# Fitting a nanobody to a DUF234 domain surface

The site on this DUF234 domain-containing protein, from unclassified Methanosarcinales, posed a problem of mixed chemistry. Its strands and helices presented hydrophobic side chains among charged and polar ones, and a binder had to cover the former without stranding the latter away from water. All structures and changes in binding described here were computed, not measured.

Target sequence: MSNRFDRIGKWWHRDKEIDLVALNEKSREILFIECKWKDMSPGAAKRELGKLEEKSEHVLYDSNKKDFGLIAKSIDKKEDLRQAGYLVMDLSDFRSKIG

Starting nanobody (VHH): QVQLQESGGGLVQAGGSLRLSCAASGSDFAVLLMGWYRQAPGKQRELVAHSATGGDTDYADSVKGRFTISRDNAKNTVYLQMNSLKPEDTAVYYCNALAFTRVVGPGFYWGQGTQVTVSS

Backbone model:
Amino acid sequence: MSNRFDRIGKWWHRDKEIDLVALNEKSREILFIECKWKDMSPGAAKRELGKLEEKSEHVLYDSNKKDFGLIAKSIDKKEDLRQAGYLVMDLSDFRSKIG
Amino acid sequence: QVQLQESGGGLVQAGGSLRLSCAASGSDFAVLLMGWYRQAPGKQRELVAHSATGGDTDYADSVKGRFTISRDNAKNTVYLQMNSLKPEDTAVYYCNALAFTRVVGPGFYWGQGTQVTVSS
Repeated sequence: MSNRFDRIGKWWHRDKEIDLVALNEKSREILFIECKWKDMSPGAAKRELGKLEEKSEHVLYDSNKKDFGLIAKSIDKKEDLRQAGYLVMDLSDFRSKIG
Repeated sequence: QVQLQESGGGLVQAGGSLRLSCAASGSDFAVLLMGWYRQAPGKQRELVAHSATGGDTDYADSVKGRFTISRDNAKNTVYLQMNSLKPEDTAVYYCNALAFTRVVGPGFYWGQGTQVTVSS
């Protein structure tokens, strides 16, 4: 299996947009990601993830599993959000690749 | 995989301007963030500017008001307009991107760099 996802892309409908939707059609799993490039408190990150969850309800797909993620410049207390089931990343997750 | 190609570097006198370009290419990817870092000889690579797909921007304090980042999302291309250049802006400028690929998900990618030299 060389690909984790079958389809990826931005989603939009009227006034709503989601930065990334990734779909595994075999498992019918769908991943929603927003990118907000700013420093985020735990509360701000939770609010952005909540907005993403609300927008995802407009995506018409019969899924077995929905996952939600946030990528930001920094996310305070990321591990708490990961334990709550969110896929969160910030710049520090990539810093080891700078060399 | 995603490849980044910079262009637009060169030699310019202090007070002058340059515009850098960086295009992302590859198969089955979406760019979430593009931007520029720079590295002067003997120094660590530092952020210059980022532009996120949703419109958020971030600038180093040393370039605010002089440099402007912009994007053409249809071309997966980012630009850096550099005005009022100073000798201390002399560095190799690296394009970078946060991109999501079908195979590996999110990844942080780098170009090969383009030299900017500002003479006094």

Numbering runs sequentially along each chain, without an antibody scheme. Every substitution was made in the binder, on the running best.

## Step 1: p.Leu33Lys + p.Phe108Gly

When p.Leu33Lys + p.Phe108Gly was tried, modelled binding dropped sharply. Binder Leu33 in CDR1 had rested against target Trp37, and binder Phe108 in CDR3 against the target's helical Leu91 and Phe94. No reliable pose emerged, plausibly because one hydrophobic contact received a charge and the other lost its side chain.

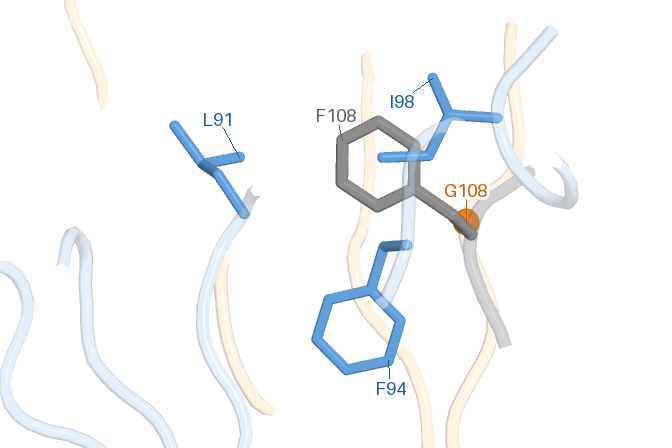
The p.Phe108Gly site, with the old side chain gray, the new residue orange, and target Leu91, Phe94 and Ile98 blue. The close-ups each come from a single predicted structure, whose polar contacts are dashed; the text goes by what most predictions agree on, which may be fewer bonds.

## Step 2: p.Leu32Val + p.Phe100Ile

Taken as a pair, p.Leu32Val + p.Phe100Ile appeared to disfavor predicted binding strongly. Binder Leu32 in CDR1 had touched target Cys35, while binder Phe100 in CDR3 had occupied a hydrophobic patch of target Phe5, Ile8, Leu20, Ala22, Leu31 and Ile33. The variant could not be placed with confidence; its smaller, β-branched side chains may have lacked reach.

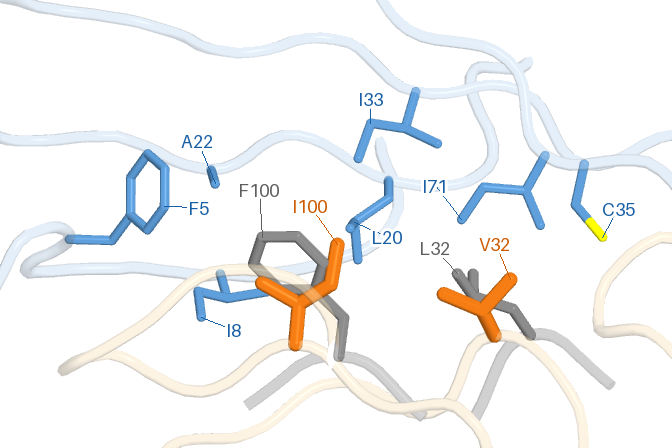
Substitutions p.Leu32Val + p.Phe100Ile amid target Phe5, Ile8, Leu20 and Cys35.

## Step 3: p.Arg102Leu

The p.Arg102Leu variant's affinity was estimated to be higher than that of the running best. This CDR3 arginine had contacted target Asn3, Phe5 and Asp6, hydrogen-bonding to the Phe5 backbone. Leucine gave up those bonds and lay along target Phe5, Asp6, Arg7 and Ile8, where nonpolar packing perhaps served better than a positive charge. It was carried forward.

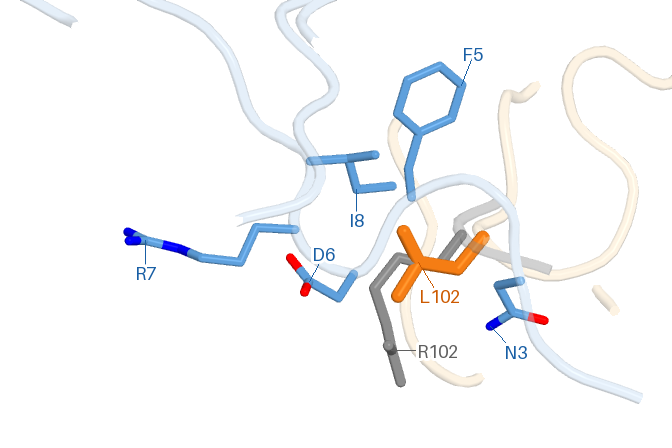
Substitution p.Arg102Leu beside target Asn3 and Phe5 through Ile8.

## Step 4: p.Leu32Phe + p.Asp58Met

Predicted binding after p.Leu32Phe + p.Asp58Met was greatly reduced. Phenylalanine reached beyond target Cys35 to Asp19, Leu20, Ile33 and Ile71, but methionine in CDR2 forfeited the salt bridge to target Lys73. Binder His50 and Asp56 also lost their hydrogen bonds to target Trp37, suggesting that added packing could not repay the polar losses.

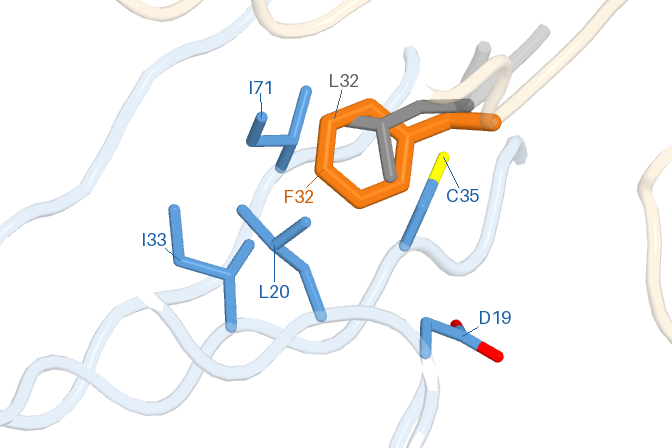
Substitution p.Leu32Phe among target Asp19, Leu20, Ile33, Cys35 and Ile71.

## Step 5: p.Phe100Trp + p.Leu102Trp

With p.Phe100Trp + p.Leu102Trp, binding fell steeply in the model. Binder Trp102 kept leucine's partners, but Trp100 lost target Phe5, Ile8 and Ala22. The indole may have been too bulky to seat in that patch.

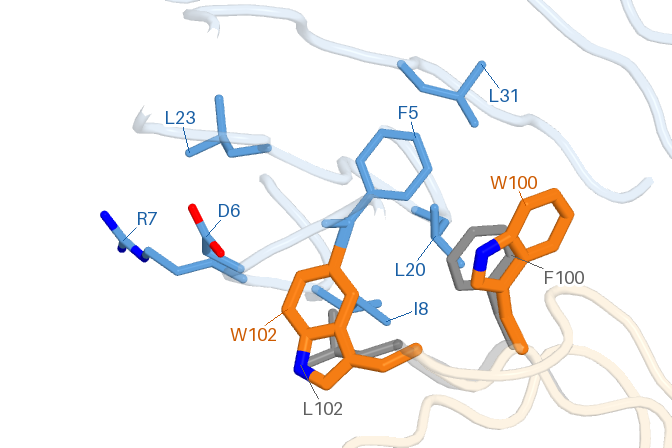
Substitutions p.Phe100Trp + p.Leu102Trp with target Phe5 through Ile8, Leu20 and Leu31.

## Step 6: p.Leu32Ile

Taken on its own, p.Leu32Ile appeared to disfavor computed binding. Isoleucine kept target Cys35 and added Ile71, while binder Leu98 lost its own contact with that residue. Moving the branch point seemed to displace a neighbor.

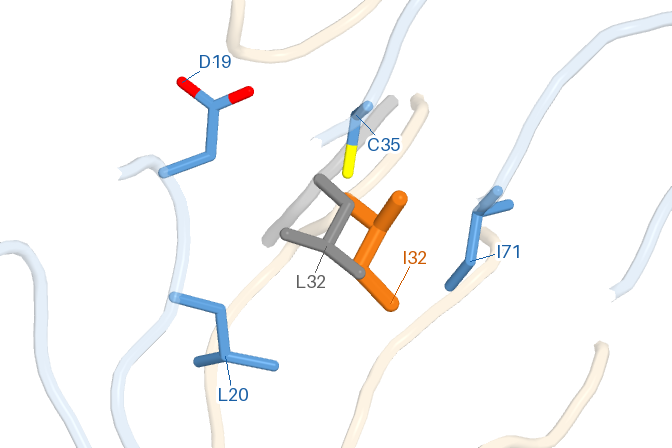
Substitution p.Leu32Ile near target Cys35 and Ile71.

## Step 7: p.Phe100Tyr + p.Pro106Leu

The estimated affinity of p.Phe100Tyr + p.Pro106Leu exceeded that of the running best. Tyrosine hydrogen-bonded to target Asn3 and kept most of the hydrophobic patch, though not Phe5 or Leu31. In CDR3, leucine exchanged proline's contact with target Met89 for Ile71, and binder Phe108 gained target Lys97. Either substitution could have been responsible, and both were kept.

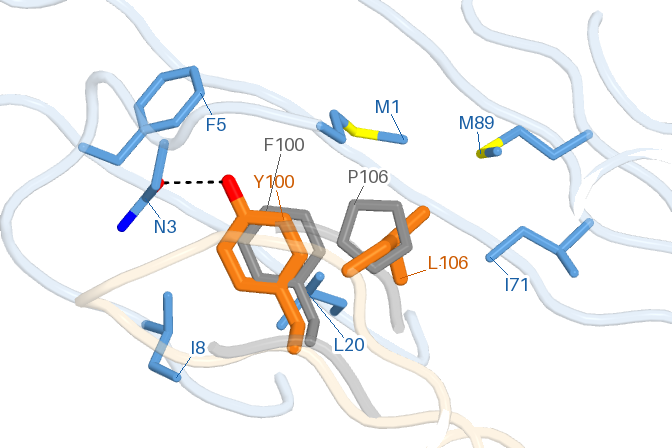
Substitutions p.Phe100Tyr + p.Pro106Leu with target Asn3, Ile8, Leu20, Ile71 and Met89.

## Step 8: p.Tyr100Gly + p.Phe108Gln

After p.Tyr100Gly + p.Phe108Gln, binding was tentatively predicted to be reduced. Glycine only grazed target Ile8 and Leu20, and glutamine held target Phe94 but not Lys97 or Ile98. The binder shifted, forming backbone hydrogen bonds with target Arg4 and Phe5 that may have partly offset the loss of two rings.

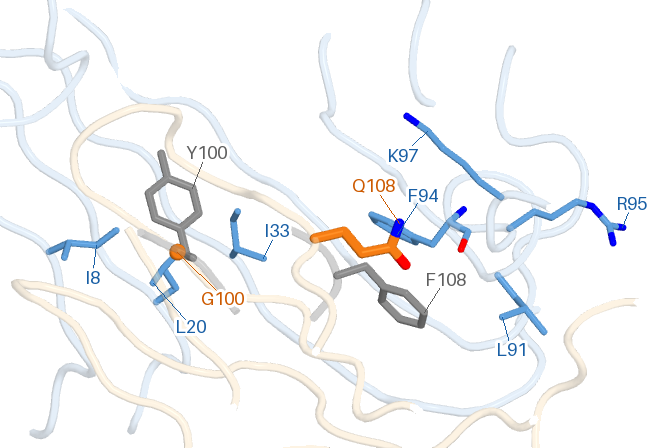
Substitutions p.Tyr100Gly + p.Phe108Gln with target Ile8, Leu20, Phe94 and Lys97.

## Step 9: p.Leu32Met + p.Asp56Ile

When p.Leu32Met + p.Asp56Ile was tried, modelled binding dropped markedly. Where leucine had made only glancing contacts, methionine settled against target Asp19, Leu20, Ile33 and Ile71. Isoleucine in CDR2, however, lost aspartate's hydrogen bond to the target Trp37 backbone and found no lasting partner, which probably loosened that loop's hold.

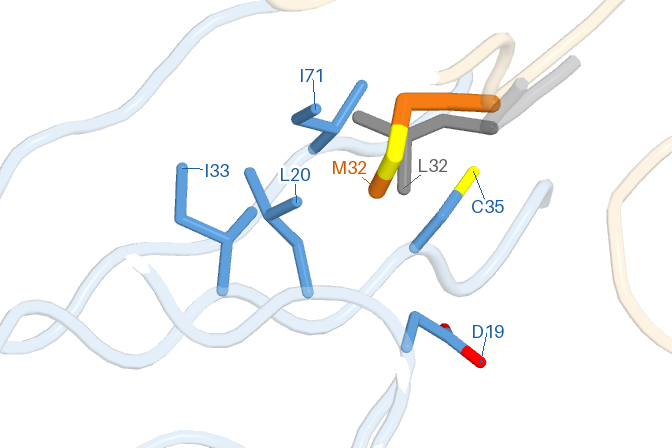
Substitution p.Leu32Met among target Asp19, Leu20, Ile33 and Ile71.

## Step 10: p.Val103Ile

By itself, p.Val103Ile appeared neutral for predicted binding. This CDR3 valine had brushed target Asn3, and isoleucine formed a backbone-to-backbone hydrogen bond there. Its extra carbon found no evident packing, and it was not retained.

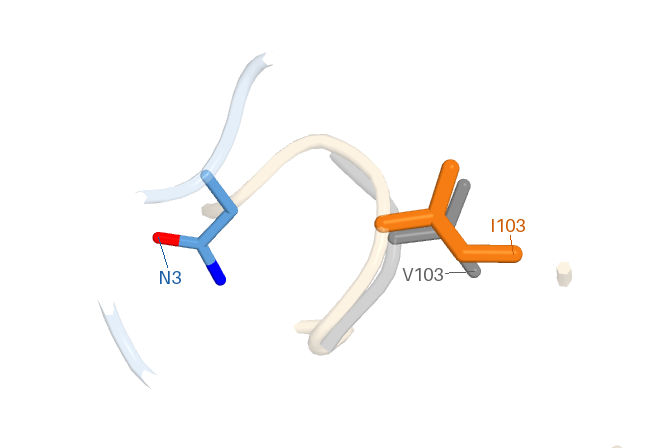
Substitution p.Val103Ile beside target Asn3.

## Step 11: p.Leu33Val + p.Tyr100Phe

The affinity of p.Leu33Val + p.Tyr100Phe was estimated to be close to that of the running best, which stayed in place. Valine still met target Trp37, and phenylalanine traded the bond to target Asn3 for renewed contact with Phe5 and Leu31. The tyrosine hydroxyl therefore seemed dispensable, although the two substitutions could have offset each other.

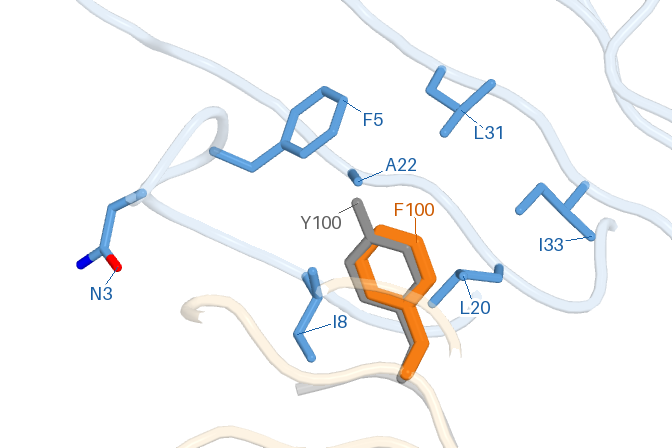
Substitution p.Tyr100Phe amid target Asn3, Phe5, Ile8, Leu20 and Leu31.

## Step 12: p.Tyr100Lys + p.Leu102Phe

Expected binding after p.Tyr100Lys + p.Leu102Phe was severely reduced. With no trustworthy pose, the new contacts were unknown. Placing a charge in the hydrophobic patch that tyrosine had covered was a likely cost, though the larger ring near target Asp6, Arg7 and Ile8 may have contributed.

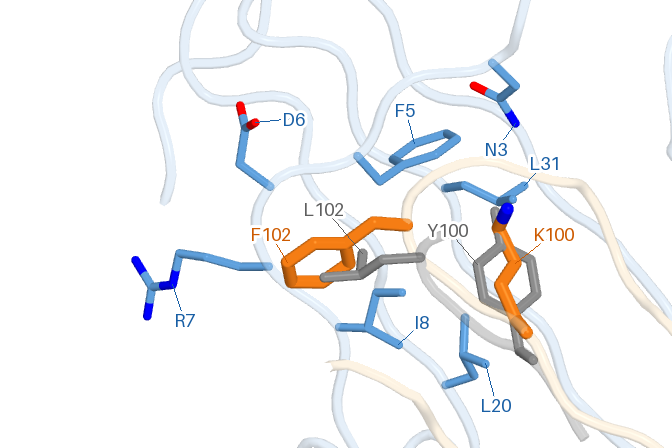
Substitutions p.Tyr100Lys + p.Leu102Phe with target Phe5 through Ile8 and Leu20.

## Step 13: p.Ala52Phe

With p.Ala52Phe, computed binding fell sharply. This CDR2 alanine had lightly touched target Cys35 and Trp37. Phenylalanine pressed against both, but binder Asp56 lost its bond to target Trp37 and binder Asp58 its packing against target Lys73, as though the ring had wedged the loop away.

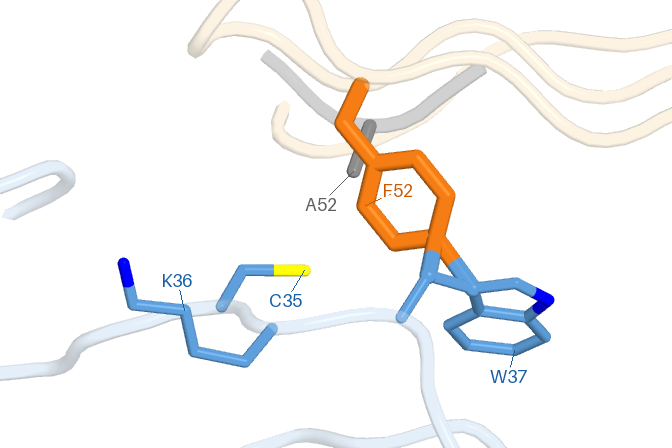
Substitution p.Ala52Phe beside target Cys35, Lys36 and Trp37.

## Step 14: p.Tyr100Arg

Taken alone, p.Tyr100Arg appeared to disfavor modelled binding heavily. Arginine reached target Phe5, Ile8 and Leu20 but lost Asn3, Ala22 and Ile33. This largely nonpolar patch presumably offered little compensation for stripping water from a guanidinium group.

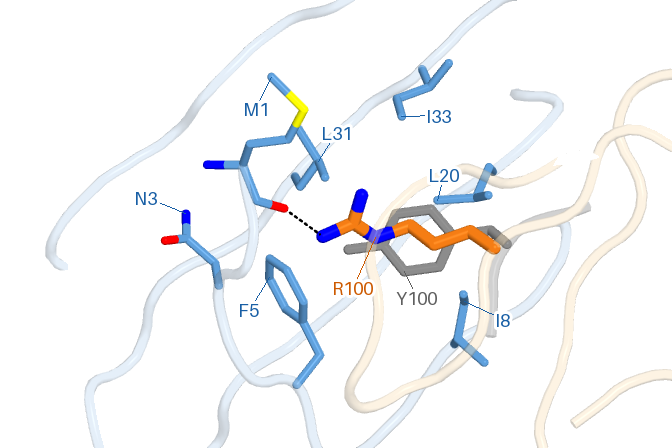
Substitution p.Tyr100Arg amid target Asn3, Phe5, Ile8, Leu20 and Ile33.

## Step 15: p.Thr53Ile + p.Gly54Pro

The p.Thr53Ile + p.Gly54Pro variant's affinity was estimated to lie far below that of the running best. Isoleucine weakened threonine's contact with target Asp19, and binder position 54 had no stable partner before or after. The contacts explained little; proline may have strained CDR2.

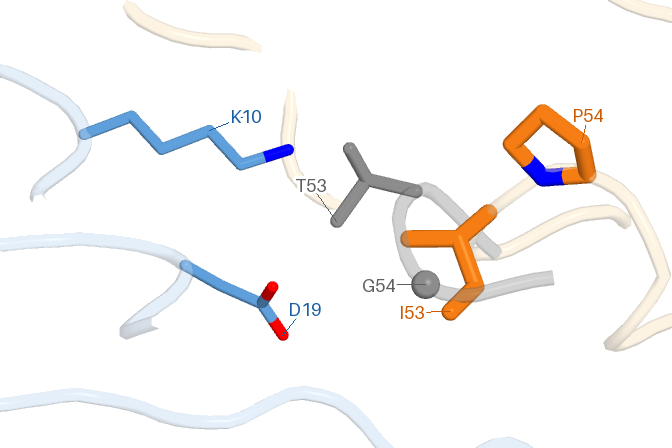
Substitutions p.Thr53Ile + p.Gly54Pro near target Lys10 and Asp19.

## Step 16: p.Leu32Ile + p.Phe108His

Binding after p.Leu32Ile + p.Phe108His was predicted to be much reduced. Isoleucine, unfavorable alone earlier, again met target Cys35 and Ile71. Histidine kept target Phe94 but lost Lys97 and Ile98, so the smaller, more polar ring probably added to the cost.

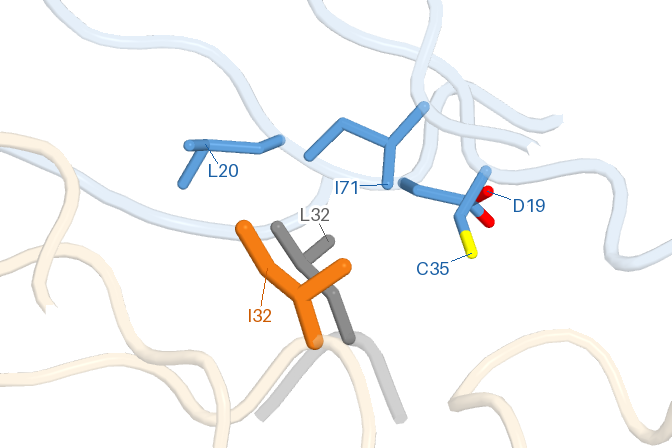
Substitution p.Leu32Ile with target Asp19, Leu20, Cys35 and Ile71.

## Step 17: p.Leu32Phe + p.Tyr100Leu

When p.Leu32Phe + p.Tyr100Leu was tried, binding dropped steeply in the model. Phenylalanine replaced light contacts with packing against target Leu20, Ile33, Cys35 and Ile71, while leucine kept only target Ile8 and Leu20 of tyrosine's partners. A ring at one position apparently could not replace a ring at the other.

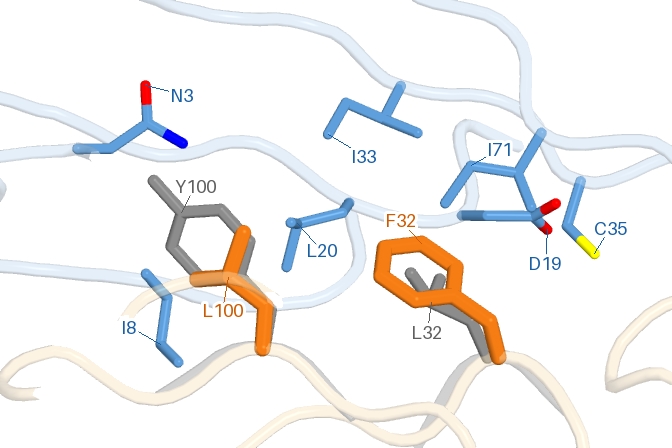
Substitutions p.Leu32Phe + p.Tyr100Leu with target Ile8, Leu20, Ile33 and Cys35.

## Step 18: p.Ala30Val + p.Gly107Asp

Taken together, p.Ala30Val + p.Gly107Asp appeared to favor predicted binding. In CDR1, valine turned alanine's slight touch into packing against target Ile8, Gly9 and Leu20. Aspartate in CDR3, like glycine, made no persistent contact. Binder Thr53 gained a hydrogen bond to target Lys10, and binder Leu106 and Phe108 gained target Phe94 and Leu91 respectively, although binder Tyr100 lost target Ala22 and Ile33. Neither substitution was tested alone, and both were kept.

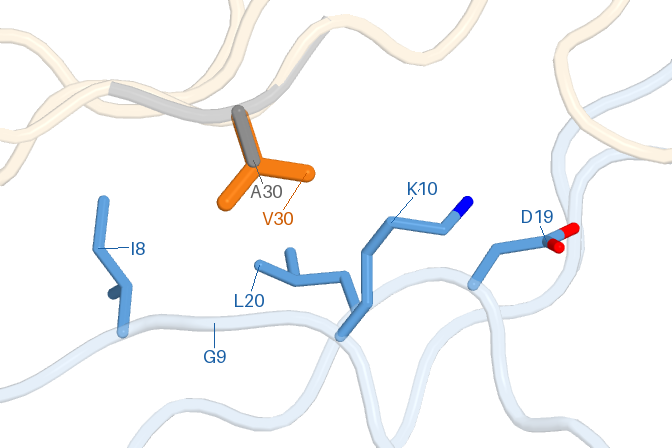
Substitution p.Ala30Val beside target Ile8, Gly9, Lys10 and Leu20.

## The resulting design

The best design overall carried p.Ala30Val + p.Phe100Tyr + p.Arg102Leu + p.Pro106Leu + p.Gly107Asp. It was predicted to bind far better than the starting nanobody, with a confidently modelled interface.

Final sequence: QVQLQESGGGLVQAGGSLRLSCAASGSDFVVLLMGWYRQAPGKQRELVAHSATGGDTDYADSVKGRFTISRDNAKNTVYLQMNSLKPEDTAVYYCNALAYTLVVGLDFYWGQGTQVTVSS

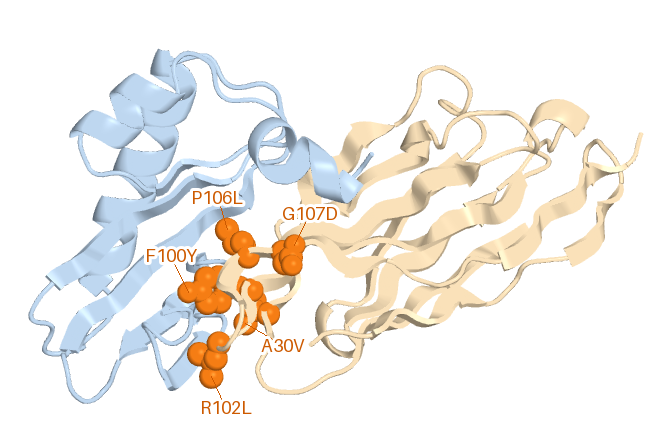
The final complex, with the target pale blue, the binder pale orange and the substituted side chains as orange spheres.

## What this target asked of a binder

The predictions favored hydrophobic coverage of two regions. Around target Ile8 and Leu20, they preferred tyrosine or phenylalanine at binder position 100, flanked by Leu102 and Val30, the latter tested only alongside Asp107. Binder Leu98, Leu106, Phe108 and framework Trp110 covered target Ile71, Leu91, Phe94 and Ile98.

They also favored an intact polar CDR2, with His50 and Asp56 bonded to target Trp37, Thr53 to target Lys10, and Asp58 paired with target Lys73. Nearby, binder position 33 suited an aliphatic side chain, 32 leucine, and 52 a small residue.

Predicted binding suffered in variants with a positive charge, tryptophan or no ring at binder position 100, any tested replacement of Leu32 or Phe108, or hydrophobic substitutions in CDR2, though most of these came in pairs. Extra contacts were not rewarded when neighboring residues lost their hydrogen bonds to target Trp37.